The target is a C_GCAxxG_C_C family protein from the Terrabacteria group.

Target sequence: MAEKMTPERAAEILGQGFHCSQCVMGHAAEVLGLDVDEARKRTAGLGGGMFWGEMCGAVLGAGVALGEAYGFDQPDPGEKDQILQAKVREFQKRFVEKYGTVRCRLLLGGFNIADPEGPSPCDRENPFVHCGEYCATACDILDDLLPQK

Starting nanobody, numbered sequentially along the chain: DVQLVESGGGLVQPGGSLRLSCAASGFTFSESVMGWFRQAPGKEREFIGAINKVGIPLYYAISERGRFTISRDNSKNTLYLQMNSLRPEDTAVYYCAARFPYPGFDGEDEDFDYWGQGTLVTVSS

Modelled complex:
């Protein structure tokens, strides 16, 4: 069984160089009984809102996780697509209700991850200081929405 | 009635500090996104920063350059702005604003539904 993802554990994983998407999907892989290394590799490109700062990487990683659990690979999915969309929308709703946004730039206090050498809203504040919490919350929502095994 | 009442403004010397407060009533403060704005004489209103309901800042203006800190105390229904290293160009009326009850925040002035009357901060050399 996967352990609860705490903000401190998430921050430690991010400190090892993993992106938020990899942190979330790695946790989901443990919940779903998938290969953690493969899950992390497949979601590496979703970090930093695909390094463009629009949608949060933790949210993108959660989308992949819900796709693994509820996705379909055949045409005309019928009810399967309805269930998938409901799970993804519920995830988004809970995340927005807590933080007010899924946008990476706002979650980073206005920091523009697409232009990291450009001007920053805060000279001394680490814009990534809350990323562990975002990952932990994403994992908490997934623990509720994913099937347990 | 929704009310937002700013306080803590006043006259301060350059390099000084002030802490502004915004007392909120008439809505569920703990479910809101809160923001600070300022308007200097003859200038357009400037968005200073915003903070979500769990106390994480969502925005800081580049002009403040790390000198300002937004915080909130949901048990006291109060929003704060700590301003350090104040400069004459920080002289303005400072406004508290609230987004409630709608979830979602795009970082725009239009996101805010309610506004305070403002508190004057004067930084004189």
């Amino acid at each position: 069984m996967a352990e609860k993802m705490t903000p401190e554990r998430a921050a430690e994983i991010l400190g090892q160089g993993f992106h938020c998407s990899q942190c979330v999907m790695g946790h989901a892989a443990e919940v779903l009984g998938l290969d953690v290394d493969e899950a992390r590799k497949r979601t590496a490109g979703l970090g930093g809102g695909m390094f463009w700062g629009e949608m949060c990487g933790a949210v993108l990683g959660a989308g992949v996780a819900l796709g693994e659990a509820y996705g379909f690979d055949q045409p005309d999915p019928g009810e399967k697509d309805q269930i998938l969309q409901a799970k993804v929308r519920e995830f988004q709703k809970r995340f927005v209700e807590k933080y007010g946004t899924v946008r990476c730039r706002l979650l980073l206090g206005g920091f523009n991850i697409a232009d990291p050498e450009g001007p920053s809203p805060c000279d001394r504040e680490n814009p990534f200081v809350h990323c562990g919490e975002y990952c932990a919350t994403a994992c908490d929502i997934l623990d509720d929405l994913l099937p347990q095994k | 009635d929704v009310q937002l009442v700013e306080s803590g403004g006043g006259l301060v010397q350059p390099g000084g500090s002030l802490r502004l407060s915004c007392a909120a009533s008439g809505f569920t403060f703990s479910e809101s996104v809160m923001g600070w704005f300022r308007q200097a004489p003859g200038k357009e209103r400037e968005f200073i920063g915003a903070i979500n309901k769990v106390g994480i800042p969502l925005y800081y203006a580049i002009s403040e350059r790390g000198r300002f800190t937004i915080s909130r105390d949901n048990s006291k229904n109060t929003l704060y702005l700590q301003m350090n290293s104040l400069r004459p160009e920080d002289t303005a009326v400072y406004y508290c604003a609230a987004r409630f009850p709608y979830p979602g925040f795009d970082g725009e002035d239009e996101d805010f539904d309610y506004w305070g009357q403002g508190t004057l901060v004067t930084v004189s050399s």

The structures and binding effects described here, however plausible, are computed predictions and have not been measured.

## G104N + D106N

What happens when the binder's CDR3 loop takes two asparagines, G104N + D106N?

The modelled interface deteriorates relative to the starting design. Originally, binder G104 lies lightly against target V96 and G100, and binder D106 grazes target R103 and L106. With both replaced, the nanobody cannot be placed reliably. Losing the glycine's flexibility or the aspartate's charge could be responsible, but this candidate does not separate the two.

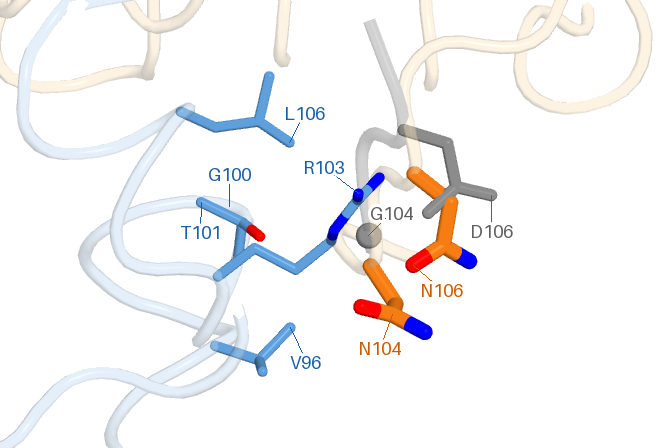
G104N + D106N beside target V96, G100, T101, R103 and L106, with old side chains in gray, new ones in orange and target residues in blue. The close-ups each come from a single predicted structure, whose polar contacts are dashed; the text goes by what most predictions agree on, which may be fewer bonds.

## G104Y

How does the starting design respond to G104Y alone?

The modelled interface is essentially unchanged in quality, and the substitution is not kept. Where the glycine only brushes target V96 and G100, the tyrosine rests against V96 and T101. The added contact brings no net gain, perhaps because the loop pays a price to accommodate the ring.

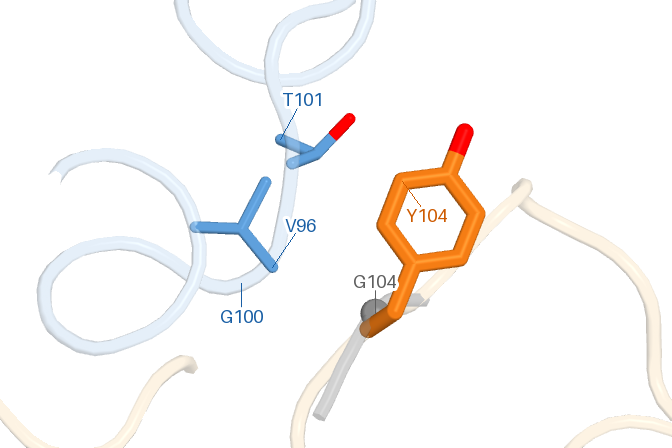
G104Y with target V96, G100 and T101.

## V54Y + L58F

What do two aromatic rings in the binder's CDR2, V54Y + L58F, do?

They make the modelled interface deteriorate, so the starting design stays. Binder V54 normally sits against K98 and Y99 on a target helix, while binder L58 skims target Y99, T101, L106, G109 and G110. The candidate has no dependable pose. Either ring may be too bulky for its site, although there are no new contacts to confirm this.

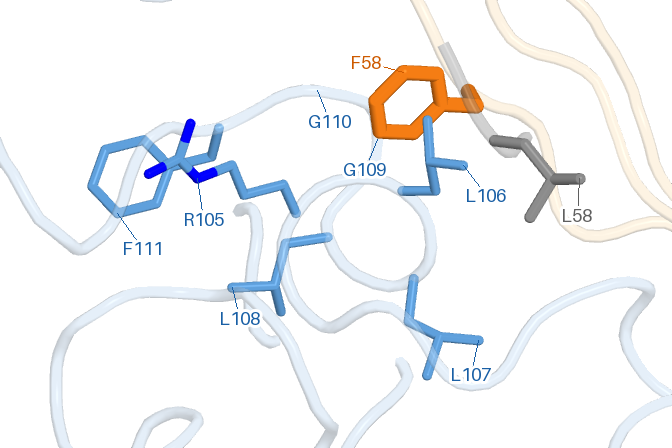
L58F, with the candidate laid onto the earlier design's pose, beside target residues R105 through F111.

## P103S + G104Y

What if the tyrosine comes with a neighbouring serine, as P103S + G104Y?

The modelled interface improves greatly, and this becomes the best design so far. Binder P103 lies against target V96 in the starting design, whereas S103 only grazes target G100. Binder Y104 takes over at target V96, also covers T101 and V102, and forms a hydrogen bond to T101. Elsewhere, binder L58 settles against target T101 and L106, and binder Y102 against target E97, while binder K53 and V54 lose their packing with target K98.

Since G104Y alone makes no real difference, the serine matters, at least alongside the tyrosine. Proline restricts the backbone, and removing it plausibly lets the loop seat the ring and its hydroxyl. Whether P103S would help alone is untested.

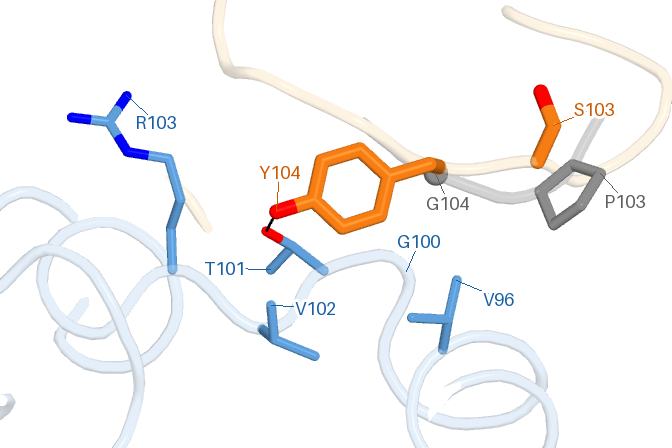
P103S + G104Y with target V96, G100, T101, V102 and R103.

## Y102L

With S103 and Y104 carried forward, how does the binder fare with Y102L?

Its modelled interface deteriorates, and the tyrosine is retained. Binder Y102 lies against target E97 and G100 and makes hydrogen bonds to the backbone of K98 and G100. Leucine keeps only the E97 contact, and its side chain cannot form hydrogen bonds, which probably explains the decline. Binder V54 regains target K98, but binder L58 loses its packing with target T101.

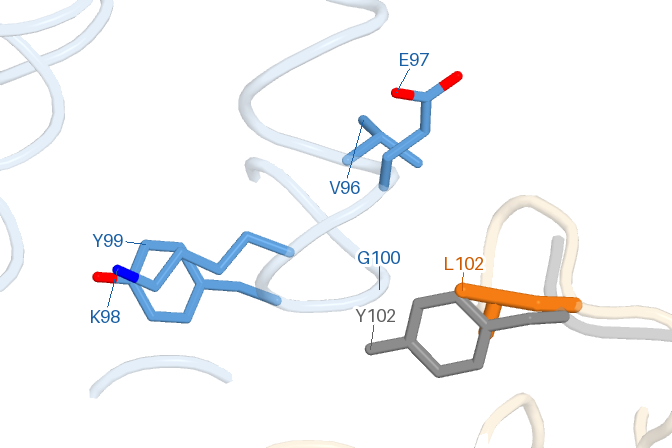
Y102L beside target V96, E97, K98, Y99 and G100.

## N52R + F105I

What comes of changing CDR2 and CDR3 together with N52R + F105I?

The modelled interface deteriorates sharply. In the best design so far, binder N52 nestles against target Y99 and hydrogen-bonds to its backbone. Binder F105 leans on target L106, while its backbone bonds to target G100 and T101. The candidate cannot be positioned with confidence. A long, charged arginine may not fit where asparagine does, and a branched isoleucine may disturb the backbone pairing, but neither can be singled out.

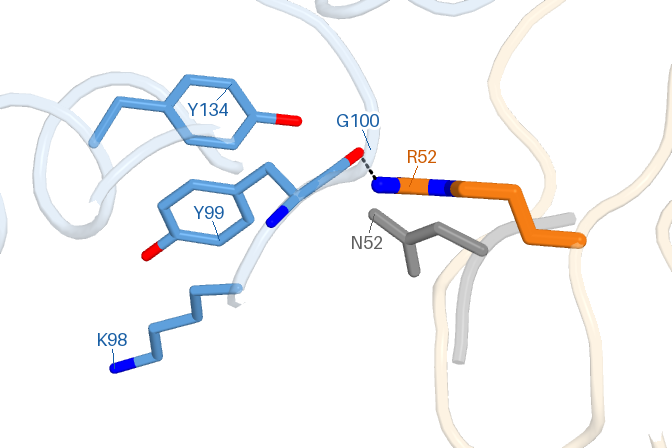
N52R with target K98, Y99, G100 and Y134.

## N52I

And what does N52I do by itself?

Here too the modelled interface deteriorates severely. Isoleucine is close to asparagine in size but lacks the amide that can bond to the backbone of target Y99, and no reliable pose emerges. This single substitution shows that binder position 52 is sensitive in its own right, probably because it needs a compact polar group. N52 stays.

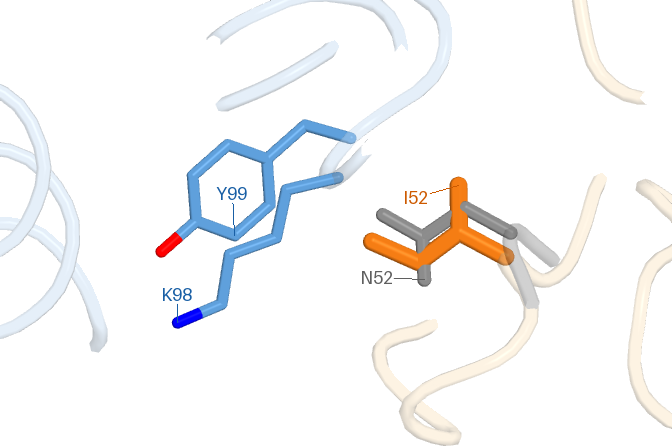
N52I next to target K98 and Y99.

## V54L

What is the effect of one extra carbon in the binder, through V54L?

The modelled interface improves, and L54 joins S103 and Y104 in the best design so far. Valine at this stage rests only on target Y99, whereas leucine reaches both Y99 and K98. Its extra length seems to suit the greasy surface offered by a tyrosine ring and the hydrocarbon stem of a lysine. Binder Y102 also gains a hydrogen bond to the backbone of target Y99.

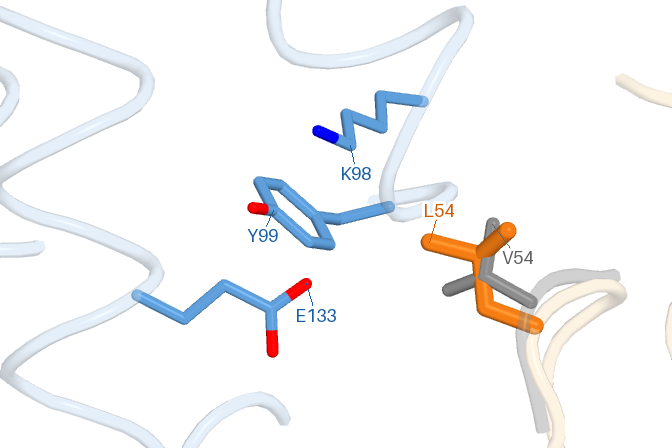
V54L with target K98, Y99 and E133.

## L54Q + P57N

How do two amide side chains in CDR2, L54Q + P57N, compare?

The modelled interface deteriorates markedly, and neither is kept. Before the change, binder L54 spans target K98 and Y99, and binder P57 has only glancing contact with target L106 and G109. Afterwards, the nanobody's placement is uncertain. Glutamine may be a poor match for the nonpolar contact, or the proline may be needed to hold the loop's shape.

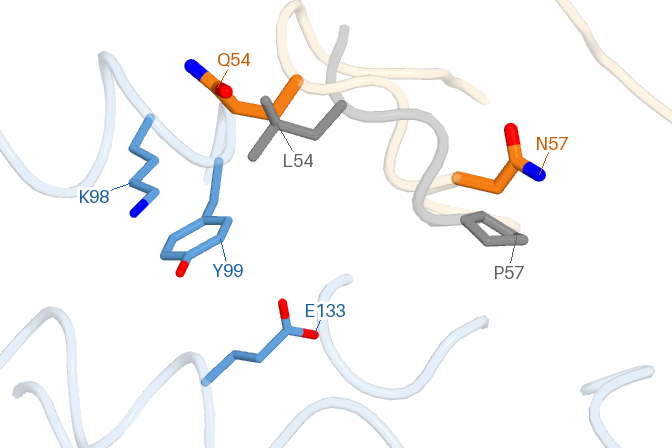
L54Q + P57N, shown with target K98, Y99 and E133.

## Y59I + Y102N

What follows from replacing two binder tyrosines, Y59I + Y102N?

A large deterioration of the modelled interface follows, so both tyrosines remain. Y59 in CDR2 only skirts target L106, G109 and G110. Binder Y102 is much more engaged, lying against target E97 and G100 and bonding to the backbone of K98, Y99 and G100. The shorter reach of asparagine is therefore a likely cause, but with two substitutions and no trustworthy pose, Y59I cannot be cleared.

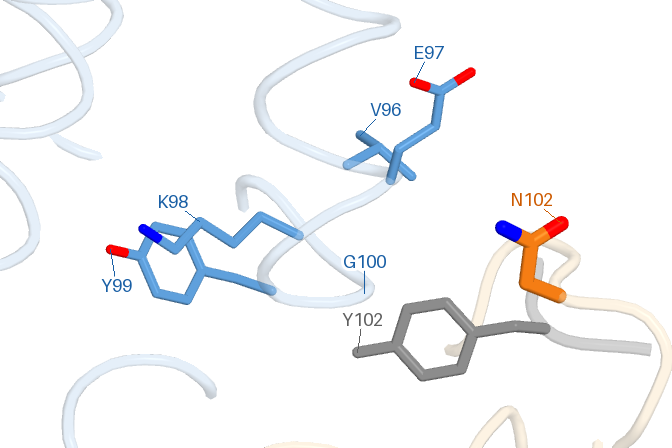
Y102N, with the candidate laid onto the earlier design's pose, beside target residues V96 through G100.

## V33I + D109E

Where does V33I + D109E, in the binder's CDR1 and CDR3, leave the design?

The modelled interface improves, and both substitutions enter the best design so far. Binder V33 has no persistent target contact, and I33 just reaches target G100. Binder position 109 makes no lasting contact as either aspartate or glutamate. The direct contacts thus do little to explain the gain. Binder Y102 now also presses against target K98 and Y99, which suggests an indirect effect on how CDR3 sits, though neither substitution can be credited alone.

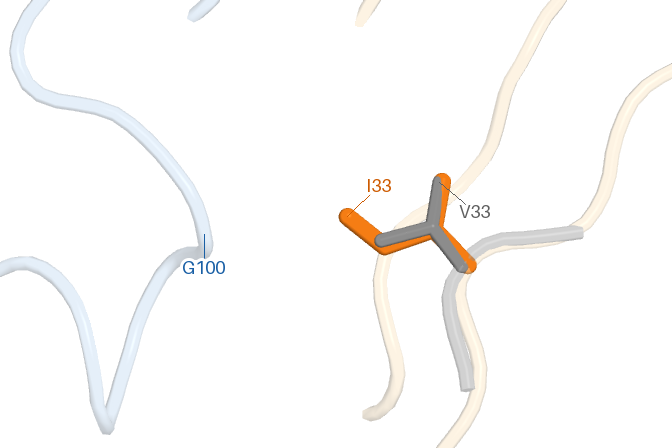
V33I near target G100.

## N52S + S103Y

What if one binder side chain shrinks while another grows, in N52S + S103Y?

The modelled interface deteriorates steeply, and the pair is dropped. S52 loses the asparagine's hydrogen bond and scarcely meets target Y99. Binder Y103, for all its size, only grazes target G100, as the serine does. Binder Y102 loses its packing with target K98 and Y99, and a new bond from binder Y104 to the backbone of target V102 does not compensate. In light of N52I, the lost bond at position 52 is a plausible cause, serine being polar but perhaps too short. S103Y may also contribute.

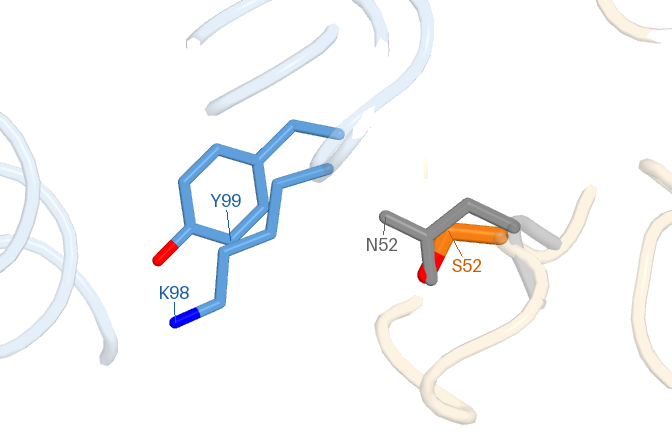
N52S beside target K98 and Y99.

## Y102E

How does a negative charge in CDR3, Y102E, play out?

The modelled interface deteriorates heavily, so Y102 stays. The tyrosine covers target E97 through G100 and bonds to the backbone of K98, Y99 and G100. Glutamate keeps only the contact with E97, although binder K53 regains packing with target K98. A carboxylate cannot donate hydrogen bonds to the carbonyls at the end of a helix, and it may also be repelled by target E97.

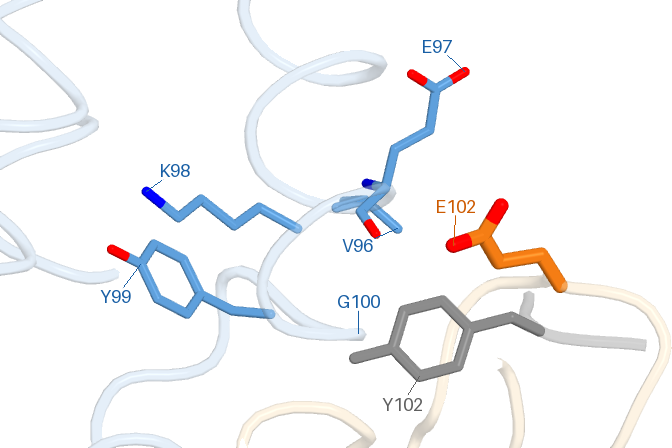
Y102E with target V96, E97, K98, Y99 and G100.

## Y102Q + Y104S

What about uncharged polar residues in that loop, Y102Q + Y104S?

With these the modelled interface deteriorates, and the best design so far stands. Binder Q102 bonds to the backbone of target E97 and K98, but of the tyrosine's broad packing it keeps only G100. Binder S104 merely brushes target V96 and G100, giving up the ring's packing and the bond to T101. Glutamine's ability to donate hydrogen bonds may explain why the decline is smaller than with glutamate, though the cost of each substitution is unresolved.

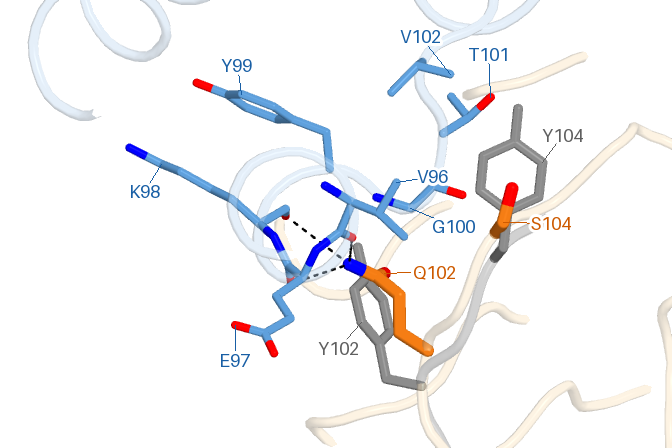
Y102Q + Y104S alongside target residues V96 through V102.

## L54D

What happens when L54D places a binder aspartate beside target K98?

The modelled interface deteriorates, and leucine is retained. D54 forms a salt bridge with target K98 but gives up the leucine's packing against K98 and Y99. Binder Y102 also loses its packing with K98, and the backbone of binder G66 loses a hydrogen bond to target R124. Charged groups are costly to pull away from water, so the salt bridge probably returns less than the nonpolar contact it replaces.

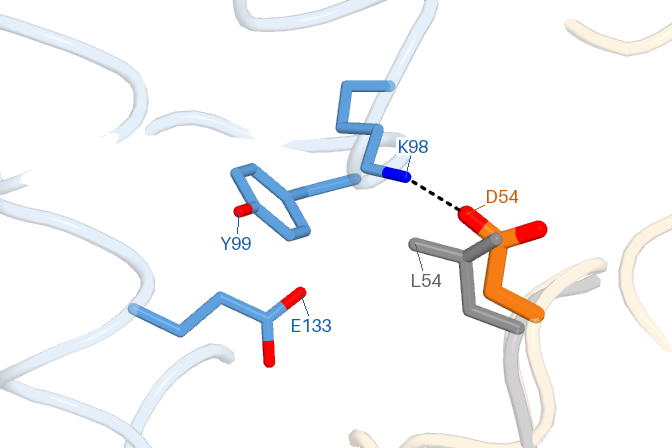
L54D with target K98, Y99 and E133.

## The overall design

Which design ranks highest in the series?

It is the one carrying V33I + V54L + P103S + G104Y + D109E. Its modelled interface improves greatly on that of the starting design and is predicted with confidence.

Final sequence: DVQLVESGGGLVQPGGSLRLSCAASGFTFSESIMGWFRQAPGKEREFIGAINKLGIPLYYAISERGRFTISRDNSKNTLYLQMNSLRPEDTAVYYCAARFPYSYFDGEEEDFDYWGQGTLVTVSS

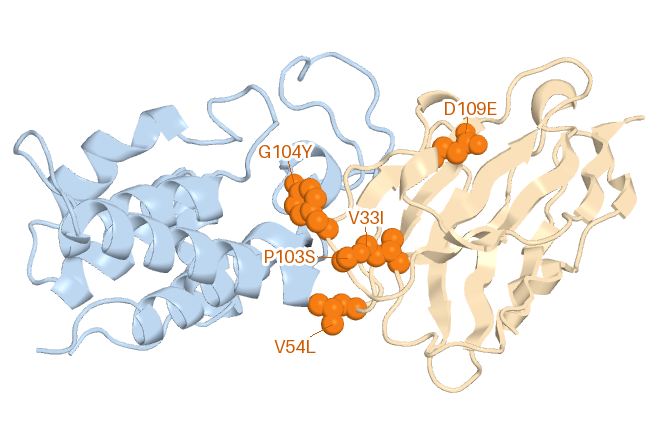
The whole final complex, with the target in pale blue, the binder in pale orange and the side chains that differ from the start as orange spheres.

What do the predictions favor in a binder for this target?

They favor a close fit around target V96 through V102, where a helix gives way to a loop and offers its backbone for hydrogen bonding. In the binder's CDR3, that means tyrosine at 102, combining a broad ring with a hydrogen-bond donor, and tyrosine at 104 with serine in place of proline beside it. Binder F105 adds backbone bonds to target G100 and T101 and rests on L106.

In CDR2, the predictions favor asparagine at 52 for the backbone of target Y99, and a medium-sized aliphatic residue, leucine, at 54 against K98 and Y99. Binder I56 and L58 extend the nonpolar contact, and framework residues Y60, I62 and G66 between them reach target G109, P121 and R124. Binder I33 and E109 are favored as a pair despite little direct contact.

The changes to avoid are replacing the binder's N52 or Y102 and trading the packing at 54 for a salt bridge. Aromatic rings at binder positions 54 and 58, and amides at 54 and 57 or at 104 and 106, are also disfavored, though these are tested only in pairs.